# Mutating an antibody against an archaeal DUF5659 protein

The target was a DUF5659 domain-containing protein from an archaeon.

Target sequence: MRKIFMKNKKKQVAISDFYLAAFLRAKGFRLLKVEWDKNNPHRAFFVFEDKEGRESLIENFLFGKAKIEPKSFISAIKELKQLLHSNL

Starting antibody Fv, numbered sequentially along each chain: VH: EVQLVESGGGLVQPGGSLRLSCAASGFFVRFYEMHWVRQAPGKGLEWVASIDPQDGRISYADSVKGRFTISADTSKNTAYLQMNSLRAEDTAVYYCARLHEPTEIVTYGGNFDDTSYWGQGTLVTVSS VL: DIQMTQSPSSLSASVGDRVTITCRASQSISDDLAWYQQKPGKAPKLLIYSASTLESGVPSRFSGSRSGTDFTLTISSLQPEDFATYYCQQNYVDVDTFGQGTKVEIK

The predicted pose of the binder on its target:
Amino acid sequence: MRKIFMKNKKKQVAISDFYLAAFLRAKGFRLLKVEWDKNNPHRAFFVFEDKEGRESLIENFLFGKAKIEPKSFISAIKELKQLLHSNL
Amino acid sequence: EVQLVESGGGLVQPGGSLRLSCAASGFFVRFYEMHWVRQAPGKGLEWVASIDPQDGRISYADSVKGRFTISADTSKNTAYLQMNSLRAEDTAVYYCARLHEPTEIVTYGGNFDDTSYWGQGTLVTVSS
Amino acid sequence: DIQMTQSPSSLSASVGDRVTITCRASQSISDDLAWYQQKPGKAPKLLIYSASTLESGVPSRFSGSRSGTDFTLTISSLQPEDFATYYCQQNYVDVDTFGQGTKVEIK
């Protein structure tokens, strides 16, 4: 009996704002890939697996209502910066 | 600019081996499913193998199982196809590809567009 | 494995003709079908994904549709640059498959 697996159709969210991406990363969003903006080769999109609460988290970030543990945010920033520089 | 460049093709005798390389630029291989697709002279496209470097999932066409091995070296941004026990019917142009995935995506900022990318192909000829 | 049966194997047509190519899946694949165009000596080019969505930059004369397990690529008014071989591809499961191709030739 041959095992055939359906492809994963998880929803994804692509973020071009670096600090918003770091915020989502620090909130536990799984980073799936980094893709360069088609129209701006110096801008990256950080693509995450979507998860419940994404819209609320982004809204809170944009309106200055976000809460986050400071070292977690710093760690996420360092992680994303390393990804951008290590493959440039 | 995304580029995929295949290398390692050539003439080999039946039962022989070859290793194909696919050097990628403009994206990180570790984040993408990578594919090998072949085309025999005058024939159609035949999917051969895929690897997802993030979770290690690997799939093969029945025609190559047990003889071919796909791999990726994310530090070199390169995918590979090790071809062993080669047969005359393996004669083809071998393409490396990053294929479009059926995925729903929500974008914040800018325009995100995920399409397919193919290399130029490398010819493998298996002949006595 | 999922078999993709493509028809016709080849066709001859004139500039301006409406061309229809079909692809039948051996089982349900939802909308997870792509159409590719390939010209001699070139790698395939994505035209349509998810059965009916045009890839960016593809002319609007190309369209795709689905009825159950039957998929159709239509070129509403054939242009000189459309003479090529067309392939369907299912990407519903991890073991991908292509149709055998349809060669569109100038009459």
């Amino acid at each position: 009996m041959r095992k055939i697996f359906m492809k994963n159709k998880k929803k994804q969210v692509a973020i071009s704002d670096f600090y918003l991406a770091a915020f989502l990363r620090a909130k536990g969003f799984r980073l799936l890939k980094v893709e360069w903006d088609k129209n701006n080769p110096h801008r990256a999109f950080f693509v995450f697996e979507d998860k419940e609460g994404r819209e609320s988290l982004i809204e809170n970030f944009l309106f200055g209502k976000a809460k986050i543990e400071p070292k977690s945010f710093i760690s996420a920033i360092k992680e994303l910066k390393q990804l951008l520089h290590s493959n440039l | 600019e995304v580029q995929l460049v295949e290398s390692g093709g050539g003439l080999v005798q039946p039962g022989g081996s070859l290793r194909l390389s696919c050097a990628a630029s403009g994206f990180f291989v570790r984040f993408y499913e990578m594919h090998w697709v072949r085309q025999a002279p005058g024939k159609g496209l035949e999917w051969v193998a895929s690897i997802d470097p993030q979770d290690g999932r690997i799939s093969y066409a029945d025609s190559v199982k047990g003889r071919f091995t796909i791999s990726a070296d994310t530090s070199k941004n390169t995918a590979y196809l090790q071809m062993n026990s080669l047969r005359a019917e393996d004669t083809a142009v071998y393409y490396c590809a990053r294929l479009h995935e059926p995925t729903e995506i929500v974008t914040y900022g800018g325009n995100f567009d995920d399409t397919s990318y193919w290399g130029q192909g490398t010819l493998v000829t298996v002949s006595s | 494995d999922i078999q993709m049966t493509q028809s016709p194997s080849s066709l001859s047509a004139s500039v301006g003709d409406r061309v229809t190519i079909t692809c039948r899946a051996s089982q349900s694949i939802s909308d997870d079908l792509a159409w590719y165009q390939q010209k001699p000596g070139k790698a395939p080019k994505l035209l349509i994904y998810s059965a009916s969505t045009l890839e960016s930059g593809v002319p609007s004369r190309f369209s795709g549709s689905r009825s159950g397990t039957d998929f159709t690529l239509t070129i509403s008014s054939l242009q000189p640059e459309d003479f090529a071989t067309y392939y369907c591809q299912q990407n519903y499961v991890d073991v991908d498959t292509f149709g055998q191709g349809t060669k569109v030739e100038i009459k």

All structures and mutation effects described here came from computational prediction, not from measurement.

## Step 1: Heavy-chain Asn111Leu

Asn111Leu, in the heavy chain's third binding loop (CDR-H3), left the ranking about where it was. The asparagine had only grazed the target's Asp37, Asn39 and Phe45, and leucine did the same. A more hydrophobic side chain probably had little to offer without closer contact, and the starting sequence remained the working design.

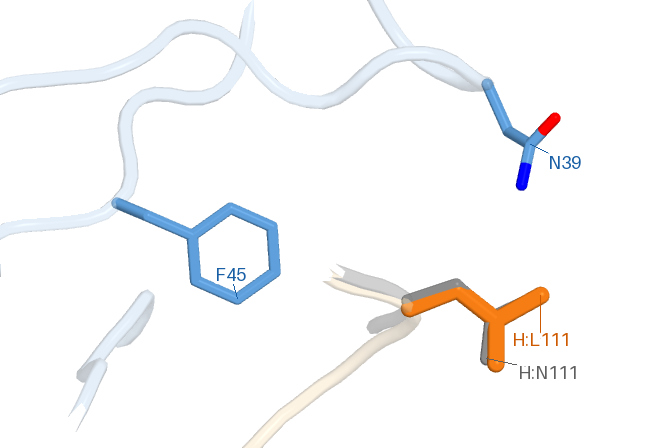
Heavy-chain Asn111Leu near target Asn39 and Phe45, with the old side chain in gray, the new one in orange and target residues in blue. In every panel, a dashed line is a polar contact in that particular model; some don't hold up in repeat predictions, and the text doesn't count them.

## Step 2: Light-chain Val93Ala

The predicted effect of Val93Ala in CDR-L3 was neutral. Valine had rested against the target's Ile4 and Phe5, while the smaller alanine merely brushed the stretch from Ile4 to Lys7. Elsewhere, heavy-chain Phe28 picked up target Leu88. Either the valine's packing was worth little or that gain offset it. The working design kept valine.

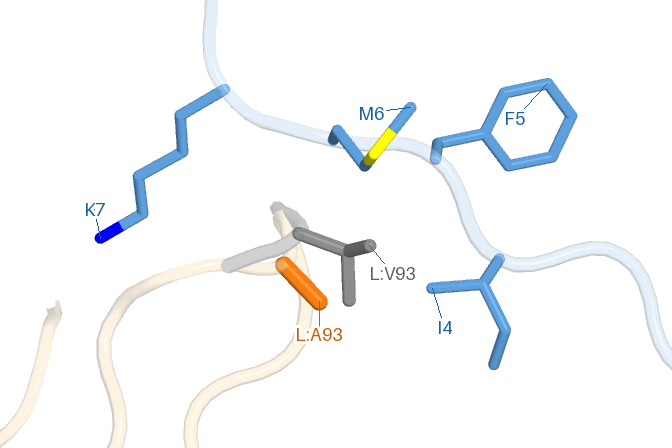
Light-chain Val93Ala beside target Ile4, Phe5, Met6 and Lys7.

## Step 3: Heavy-chain Gln54Ser

With Gln54Ser in CDR-H2, the design ranked much as before. Glutamine had leaned on target Leu32 and hydrogen-bonded to its backbone. The shorter serine did neither and made only faint contact with the target's Arg30, while light-chain Glu55 gained a salt bridge to target Lys38. The glutamine's contacts seemed dispensable, but the mutation was not adopted.

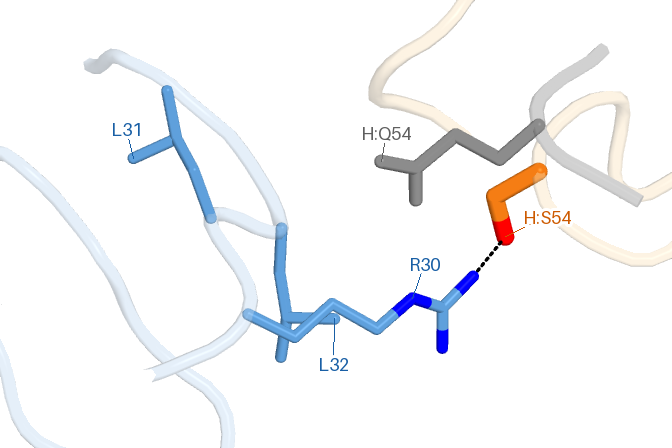
Heavy-chain Gln54Ser near target Arg30, Leu31 and Leu32.

## Step 4: Heavy-chain Gly109Leu and light-chain Asp94Glu

Gly109Leu in CDR-H3, combined with Asp94Glu in CDR-L3, ranked lower. Gly109 had sat at the edge of the target's Ser16 and Phe45, and Asp94 had touched target Phe5 and formed a backbone hydrogen bond with it. The mutant could not be placed reliably on the target, so its contacts were unknown. Leucine may have crowded a spot suited to glycine, but the two effects could not be separated. Both mutations were dropped.

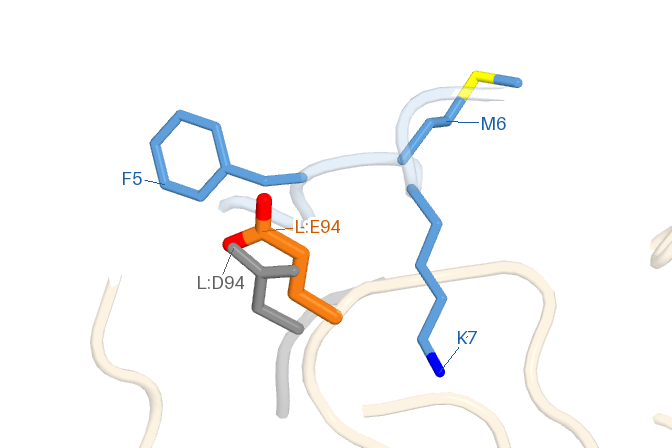
Light-chain Asp94Glu with target Phe5, Met6 and Lys7.

## Step 5: Heavy-chain Ile105Thr and Val106Glu

Together, the CDR-H3 mutations Ile105Thr and Val106Glu were predicted to strengthen binding. This part of the loop ran alongside a target strand. Ile105 had lain against Gln12 and Ala14 of that strand; threonine gave up Ala14 but added a hydrogen bond to Gln12, a natural partner for a hydroxyl. Glu106 preserved the valine's backbone bonds to Gln12 and Ala14 and its packing against target Arg54.

Elsewhere, heavy-chain Glu104 gained a backbone bond to target Lys10, and both heavy-chain Thr115 and light-chain Glu55 reached target Lys38. Polar and acidic side chains plausibly suited this lysine-rich region, though neither mutation could be credited alone. Both entered the working design.

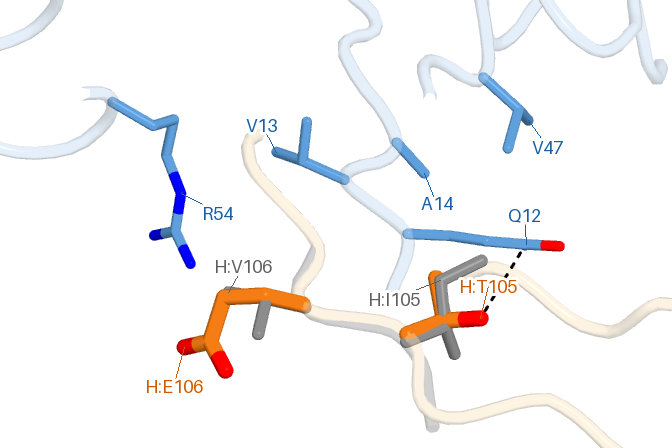
Heavy-chain Ile105Thr and Val106Glu with target Gln12, Val13, Ala14, Val47 and Arg54.

## Step 6: Heavy-chain Thr115Ser

Thr115Ser, near the end of CDR-H3, had a negative predicted effect. Threonine had been in contact with target Lys38, and the serine variant yielded no dependable model of the complex. The missing methyl group may have helped support the loop's shape, but there were no new contacts to check that against. Threonine stayed.

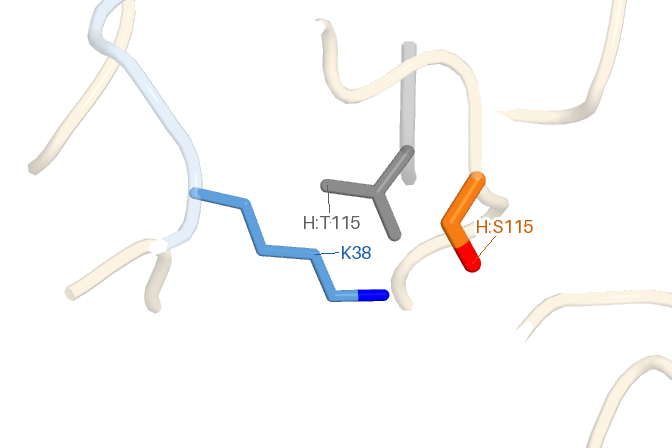
Heavy-chain Thr115Ser beside target Lys38.

## Step 7: Heavy-chain Arg30Val and Thr105Gln

Pairing Arg30Val in CDR-H1 with Thr105Gln in CDR-H3 ranked far lower. The antibody's Arg30 had only skimmed target Leu83, whereas Thr105 had nestled against target Gln12 and hydrogen-bonded to it. The mutant's position on the target was too uncertain to interpret. Either substitution could have been responsible, and neither was kept.

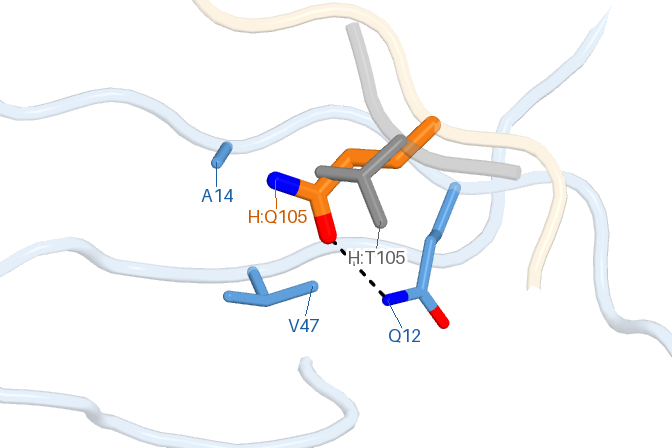
Heavy-chain Thr105Gln with target Gln12, Ala14 and Val47.

## Step 8: Light-chain Tyr92Arg

Tyr92Arg in CDR-L3 made no real difference to the ranking. Tyrosine had covered target Met6 and bonded backbone to backbone with Lys7. Arginine made its backbone bond with Lys9 instead and brought a positive charge close to target Lys11. Heavy-chain Phe31, Pro102 and Thr115 also lost contacts. The contacts did not explain why this rearrangement was tolerated, and the working design was unchanged.

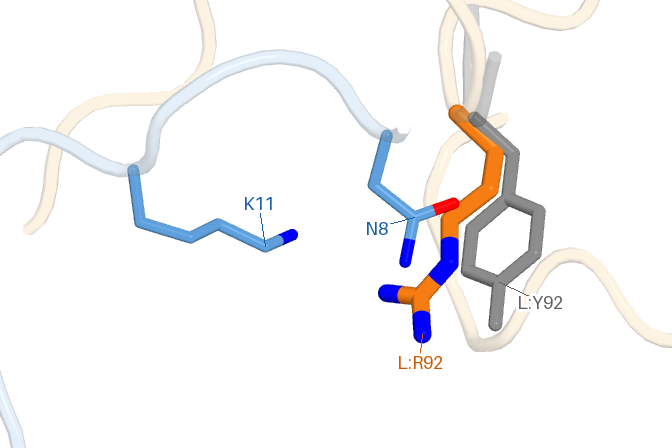
Light-chain Tyr92Arg near target Asn8 and Lys11, with the old binder laid onto the new pose.

## Step 9: Heavy-chain Pro102Gly

The design ranked higher with Pro102Gly in CDR-H3. Proline had pressed against target Lys9, which glycine hardly reached. The light chain engaged that lysine more closely instead, with Asp32 packing against it and Asn91 hydrogen-bonding to it. Heavy-chain Glu101 also formed a salt bridge with target Lys33.

Removing the rigid ring may have freed the loop and made room for Lys9 to meet polar partners. The Lys10 and Lys38 contacts gained in step 5 disappeared, suggesting that they were not essential. Gly102 was carried forward.

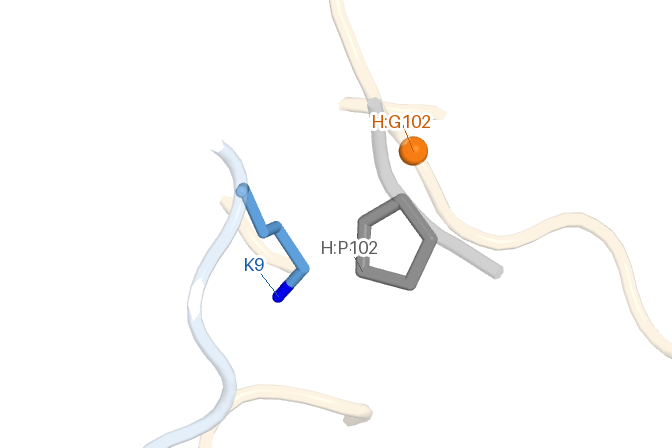
Heavy-chain Pro102Gly next to target Lys9.

## Step 10: Heavy-chain Phe31Trp and light-chain Asp94Gly

The combination of Phe31Trp in CDR-H1 and Asp94Gly in CDR-L3 was predicted to leave binding about the same. Like phenylalanine, tryptophan lay across target Leu32, Lys33 and Val34, and it added a hydrogen bond to the Val34 backbone. Gly94 lost the aspartate's hold on target Phe5.

Heavy-chain Phe28 gained contacts with target Glu35, Trp36 and Asn87, while heavy-chain Arg98 lost its salt bridge to Glu35 and light-chain Asn91 lost a hydrogen bond to Lys9. Gains and losses may have cancelled, and neither mutation was retained.

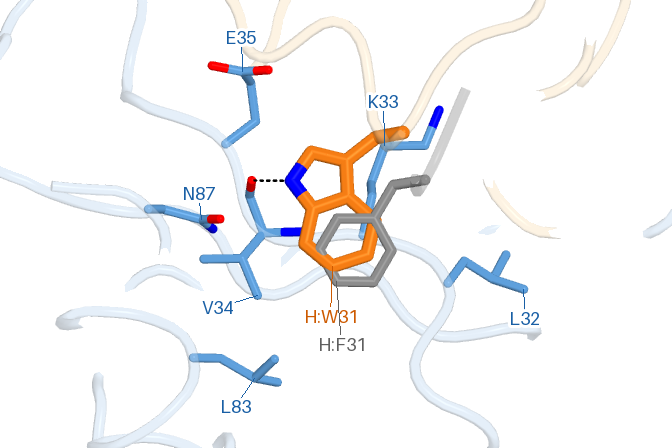
Heavy-chain Phe31Trp with target Leu32, Lys33, Val34, Glu35, Leu83 and Asn87.

## Step 11: Heavy-chain Arg30Ile

Arg30Ile in CDR-H1 was predicted to weaken binding sharply. Arginine's touch on target Leu83 had been slight, and isoleucine had no consistent partner on the target. Nearby, heavy-chain Phe28 shifted from target Leu88 to Asn87. These small changes did not account for so large a drop.

Both variants with a branched hydrophobic residue here, this one and that of step 7, ranked far lower, so arginine may have helped maintain the loop's conformation. It remained in the working design.

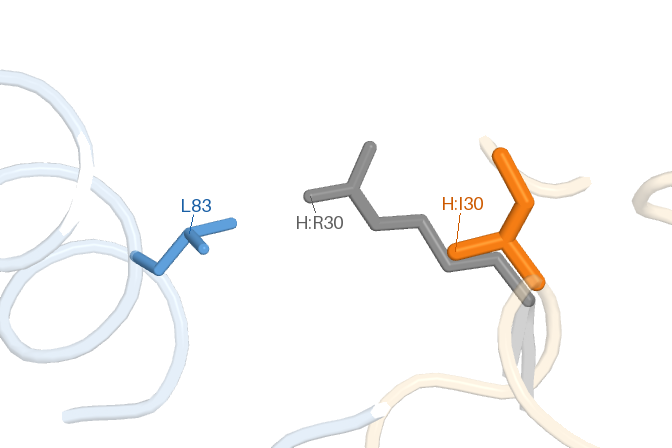
Heavy-chain Arg30Ile near target Leu83.

## Step 12: Heavy-chain Phe112Tyr

For Phe112Tyr in CDR-H3, the predicted effect was positive. The phenylalanine ring had sat on a patch formed by the target's strands at Ala14, Glu35, Phe45 and Val47. Tyrosine kept all of that packing and added a hydrogen bond to target Lys33, while heavy-chain Glu106 gained a salt bridge to target Lys11.

The patch was largely hydrophobic with a charged rim, which probably favored an aromatic ring tipped with a hydroxyl. Tyr112 joined the working design.

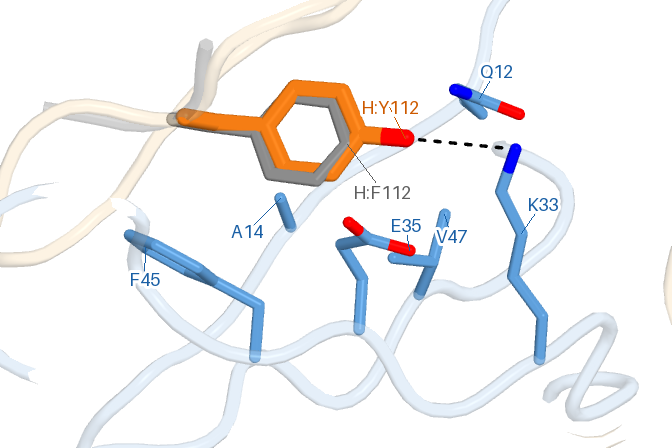
Heavy-chain Phe112Tyr among target Gln12, Ala14, Lys33, Glu35, Phe45 and Val47.

## Step 13: Heavy-chain Tyr32Gly

Tyr32Gly in CDR-H1 ranked about level with the working design. Tyrosine had lain against target Lys33 and hydrogen-bonded to Glu35. Without it, the loop formed new backbone bonds, joining heavy-chain Gly32, Phe28 and Gly26 to target Leu32, Val34 and Trp36, respectively. This strand-like pairing may have compensated for the missing ring and for lost contacts at heavy-chain Phe28, Gln54 and Arg98. The mutation was set aside.

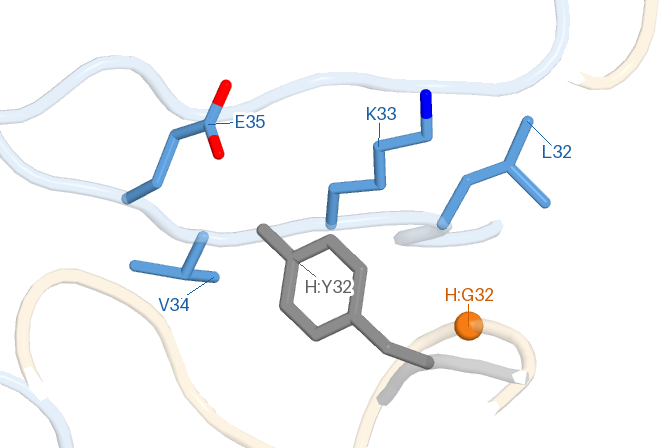
Heavy-chain Tyr32Gly beside target Leu32, Lys33, Val34 and Glu35.

## Step 14: Heavy-chain Phe27Leu

Phe27Leu, also in CDR-H1, ranked far lower. Phenylalanine had been only marginally in contact with target Leu88, and leucine made no stable contact. Heavy-chain Glu106 lost its salt bridge to target Lys11, and heavy-chain Arg98 came close to the like-charged target Lys33, although Phe31 and Tyr112 gained contacts. An aromatic residue at this position often braces CDR-H1 from within, so the cause may have been structural. Phenylalanine was kept.

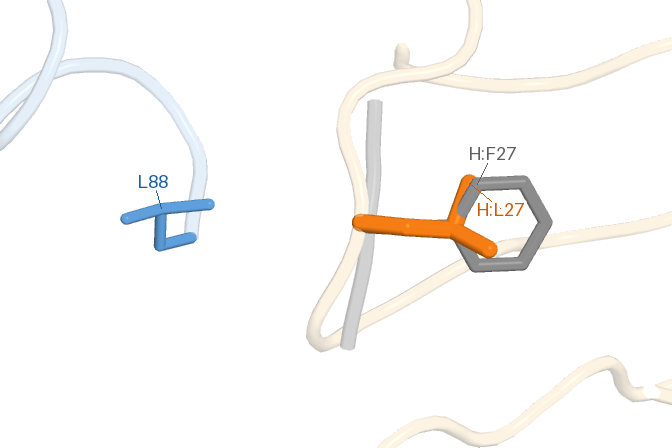
Heavy-chain Phe27Leu near target Leu88.

## Step 15: Heavy-chain Glu101Asp and light-chain Asp32Gln

Glu101Asp in CDR-H3 and Asp32Gln in CDR-L1 were together predicted to weaken binding. Glu101 had formed a salt bridge with target Lys33, but the shorter aspartate found no lasting partner. Asp32 had been paired with target Lys9, whereas the neutral glutamine only brushed Lys7 and Lys9.

Other contacts shifted too, including the loss of heavy-chain Asp62's salt bridge to target Arg2. Losing charge pairs against such a basic target was a plausible cause, though the mutations' shares were unknown. Both were discarded.

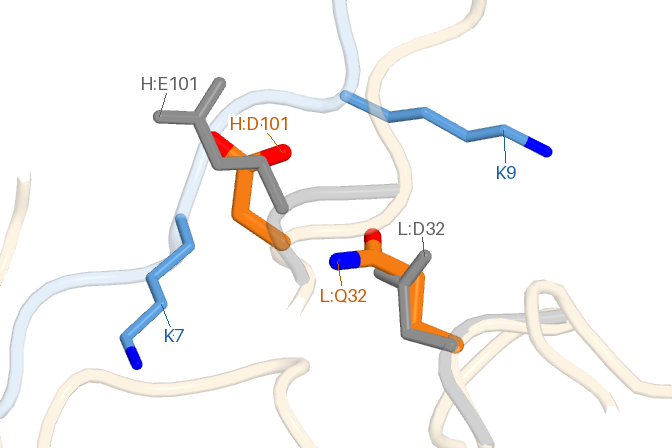
Light-chain Asp32Gln and heavy-chain Glu101Asp with target Lys7 and Lys9, with the old binder laid onto the new pose.

## Step 16: Heavy-chain Phe28Tyr

The ranking held steady with Phe28Tyr in CDR-H1. Both rings rested on Ser86 and Leu88 at the target's C-terminus, and tyrosine added hydrogen bonds to the backbone of Leu83 and Ser86. Meanwhile, heavy-chain Gly109 lost its bond to target Ser16. Hydrogen bonds near an exposed chain end may be worth little, since water can satisfy the same groups. The working design retained Phe28.

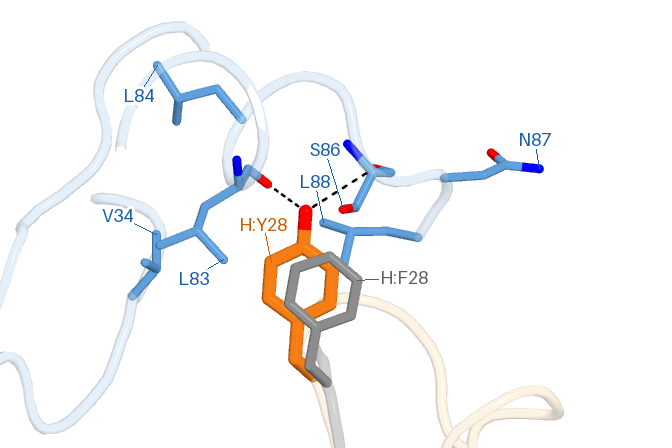
Heavy-chain Phe28Tyr with target Val34, Leu83, Leu84, Ser86, Asn87 and Leu88.

## Step 17: Heavy-chain Asp113Asn

Asp113Asn in CDR-H3 had a negligible predicted effect. Aspartate had touched target Lys38, and asparagine was more loosely associated with it. The salt bridge seen there in the starting design was already absent, which may be why removing the charge cost so little. Aspartate stayed in place.

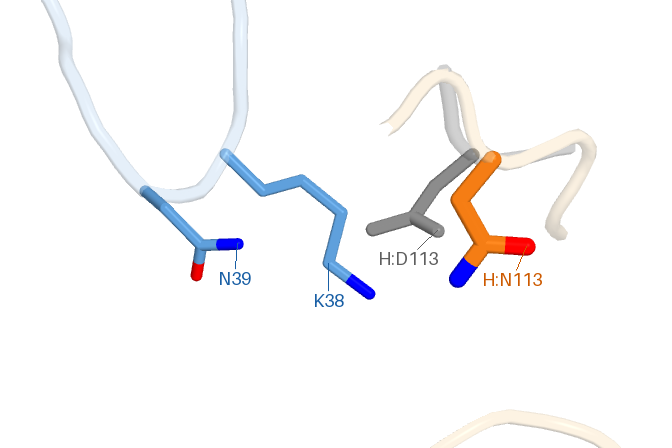
Heavy-chain Asp113Asn near target Lys38 and Asn39.

## Step 18: Light-chain Asn91Asp

Asn91Asp in CDR-L3 ranked neither higher nor lower to any clear degree. Asparagine had hydrogen-bonded to target Lys9 through both backbone and side chain. Aspartate kept the backbone bond and turned the other into a salt bridge. Heavy-chain Tyr112 gained a bond to target Gln12, but Glu106 and Gly109 lost their links to Lys11 and Ser16. With Lys9 already paired to light-chain Asp32, another acid may have added little. The mutation was not carried forward.

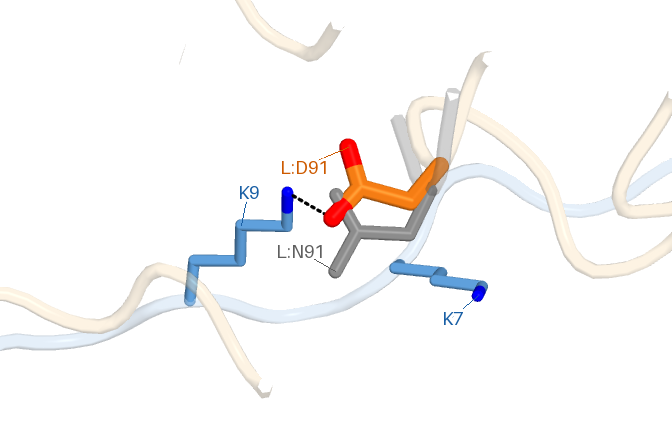
Light-chain Asn91Asp with target Lys7 and Lys9.

## The final design

The best design was the one from step 12, carrying heavy-chain Pro102Gly, Ile105Thr, Val106Glu and Phe112Tyr, all in CDR-H3. It ranked far higher than the start, and its predicted interface was moderately confident.

Final sequence: VH: EVQLVESGGGLVQPGGSLRLSCAASGFFVRFYEMHWVRQAPGKGLEWVASIDPQDGRISYADSVKGRFTISADTSKNTAYLQMNSLRAEDTAVYYCARLHEGTETETYGGNYDDTSYWGQGTLVTVSS VL: DIQMTQSPSSLSASVGDRVTITCRASQSISDDLAWYQQKPGKAPKLLIYSASTLESGVPSRFSGSRSGTDFTLTISSLQPEDFATYYCQQNYVDVDTFGQGTKVEIK

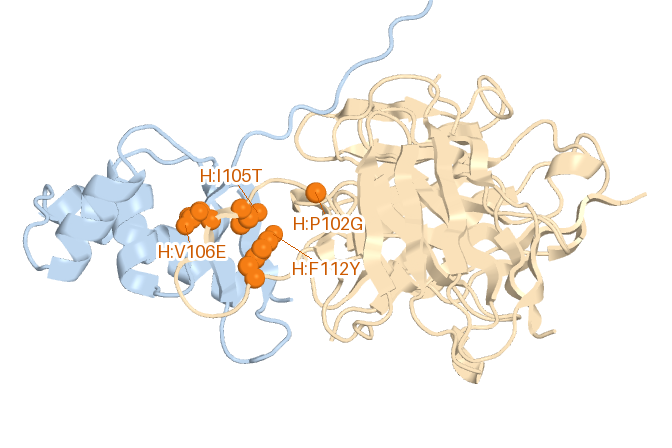
The whole final complex, with the target in pale blue, the binder in pale orange and the side chains that differ from the start as orange spheres.

## What this target wants from a binder

The predictions favored a CDR-H3 that paired its backbone with the target from Gln12 to Ser16, through heavy-chain positions 104, 106 and 108. They preferred glycine at 102, threonine at 105 together with glutamate at 106, and tyrosine at 112, over the Ala14, Phe45 and Val47 patch and within reach of Lys33. Heavy-chain Tyr108 lay against target Val13, Ile15, Arg54 and Ile58, though it was never varied.

Around that core, acidic side chains met the target's lysines: heavy-chain Glu101 at Lys33, Glu104 and Glu106 at Lys11, light-chain Asp32 at Lys9, and heavy-chain Glu33 and light-chain Asp96 at Lys7. Aromatic residues in CDR-H1 covered target Leu32, Lys33 and the C-terminus, although extra hydrogen bonds there brought no predicted gain.

The predictions argued most strongly against replacing heavy-chain Phe27 or Arg30 with aliphatic residues, even though both made little contact with the target. They also disfavored serine at heavy-chain 115, shortening heavy-chain Glu101 while neutralizing light-chain Asp32, and combining leucine at heavy-chain 109 with glutamate at light-chain 94.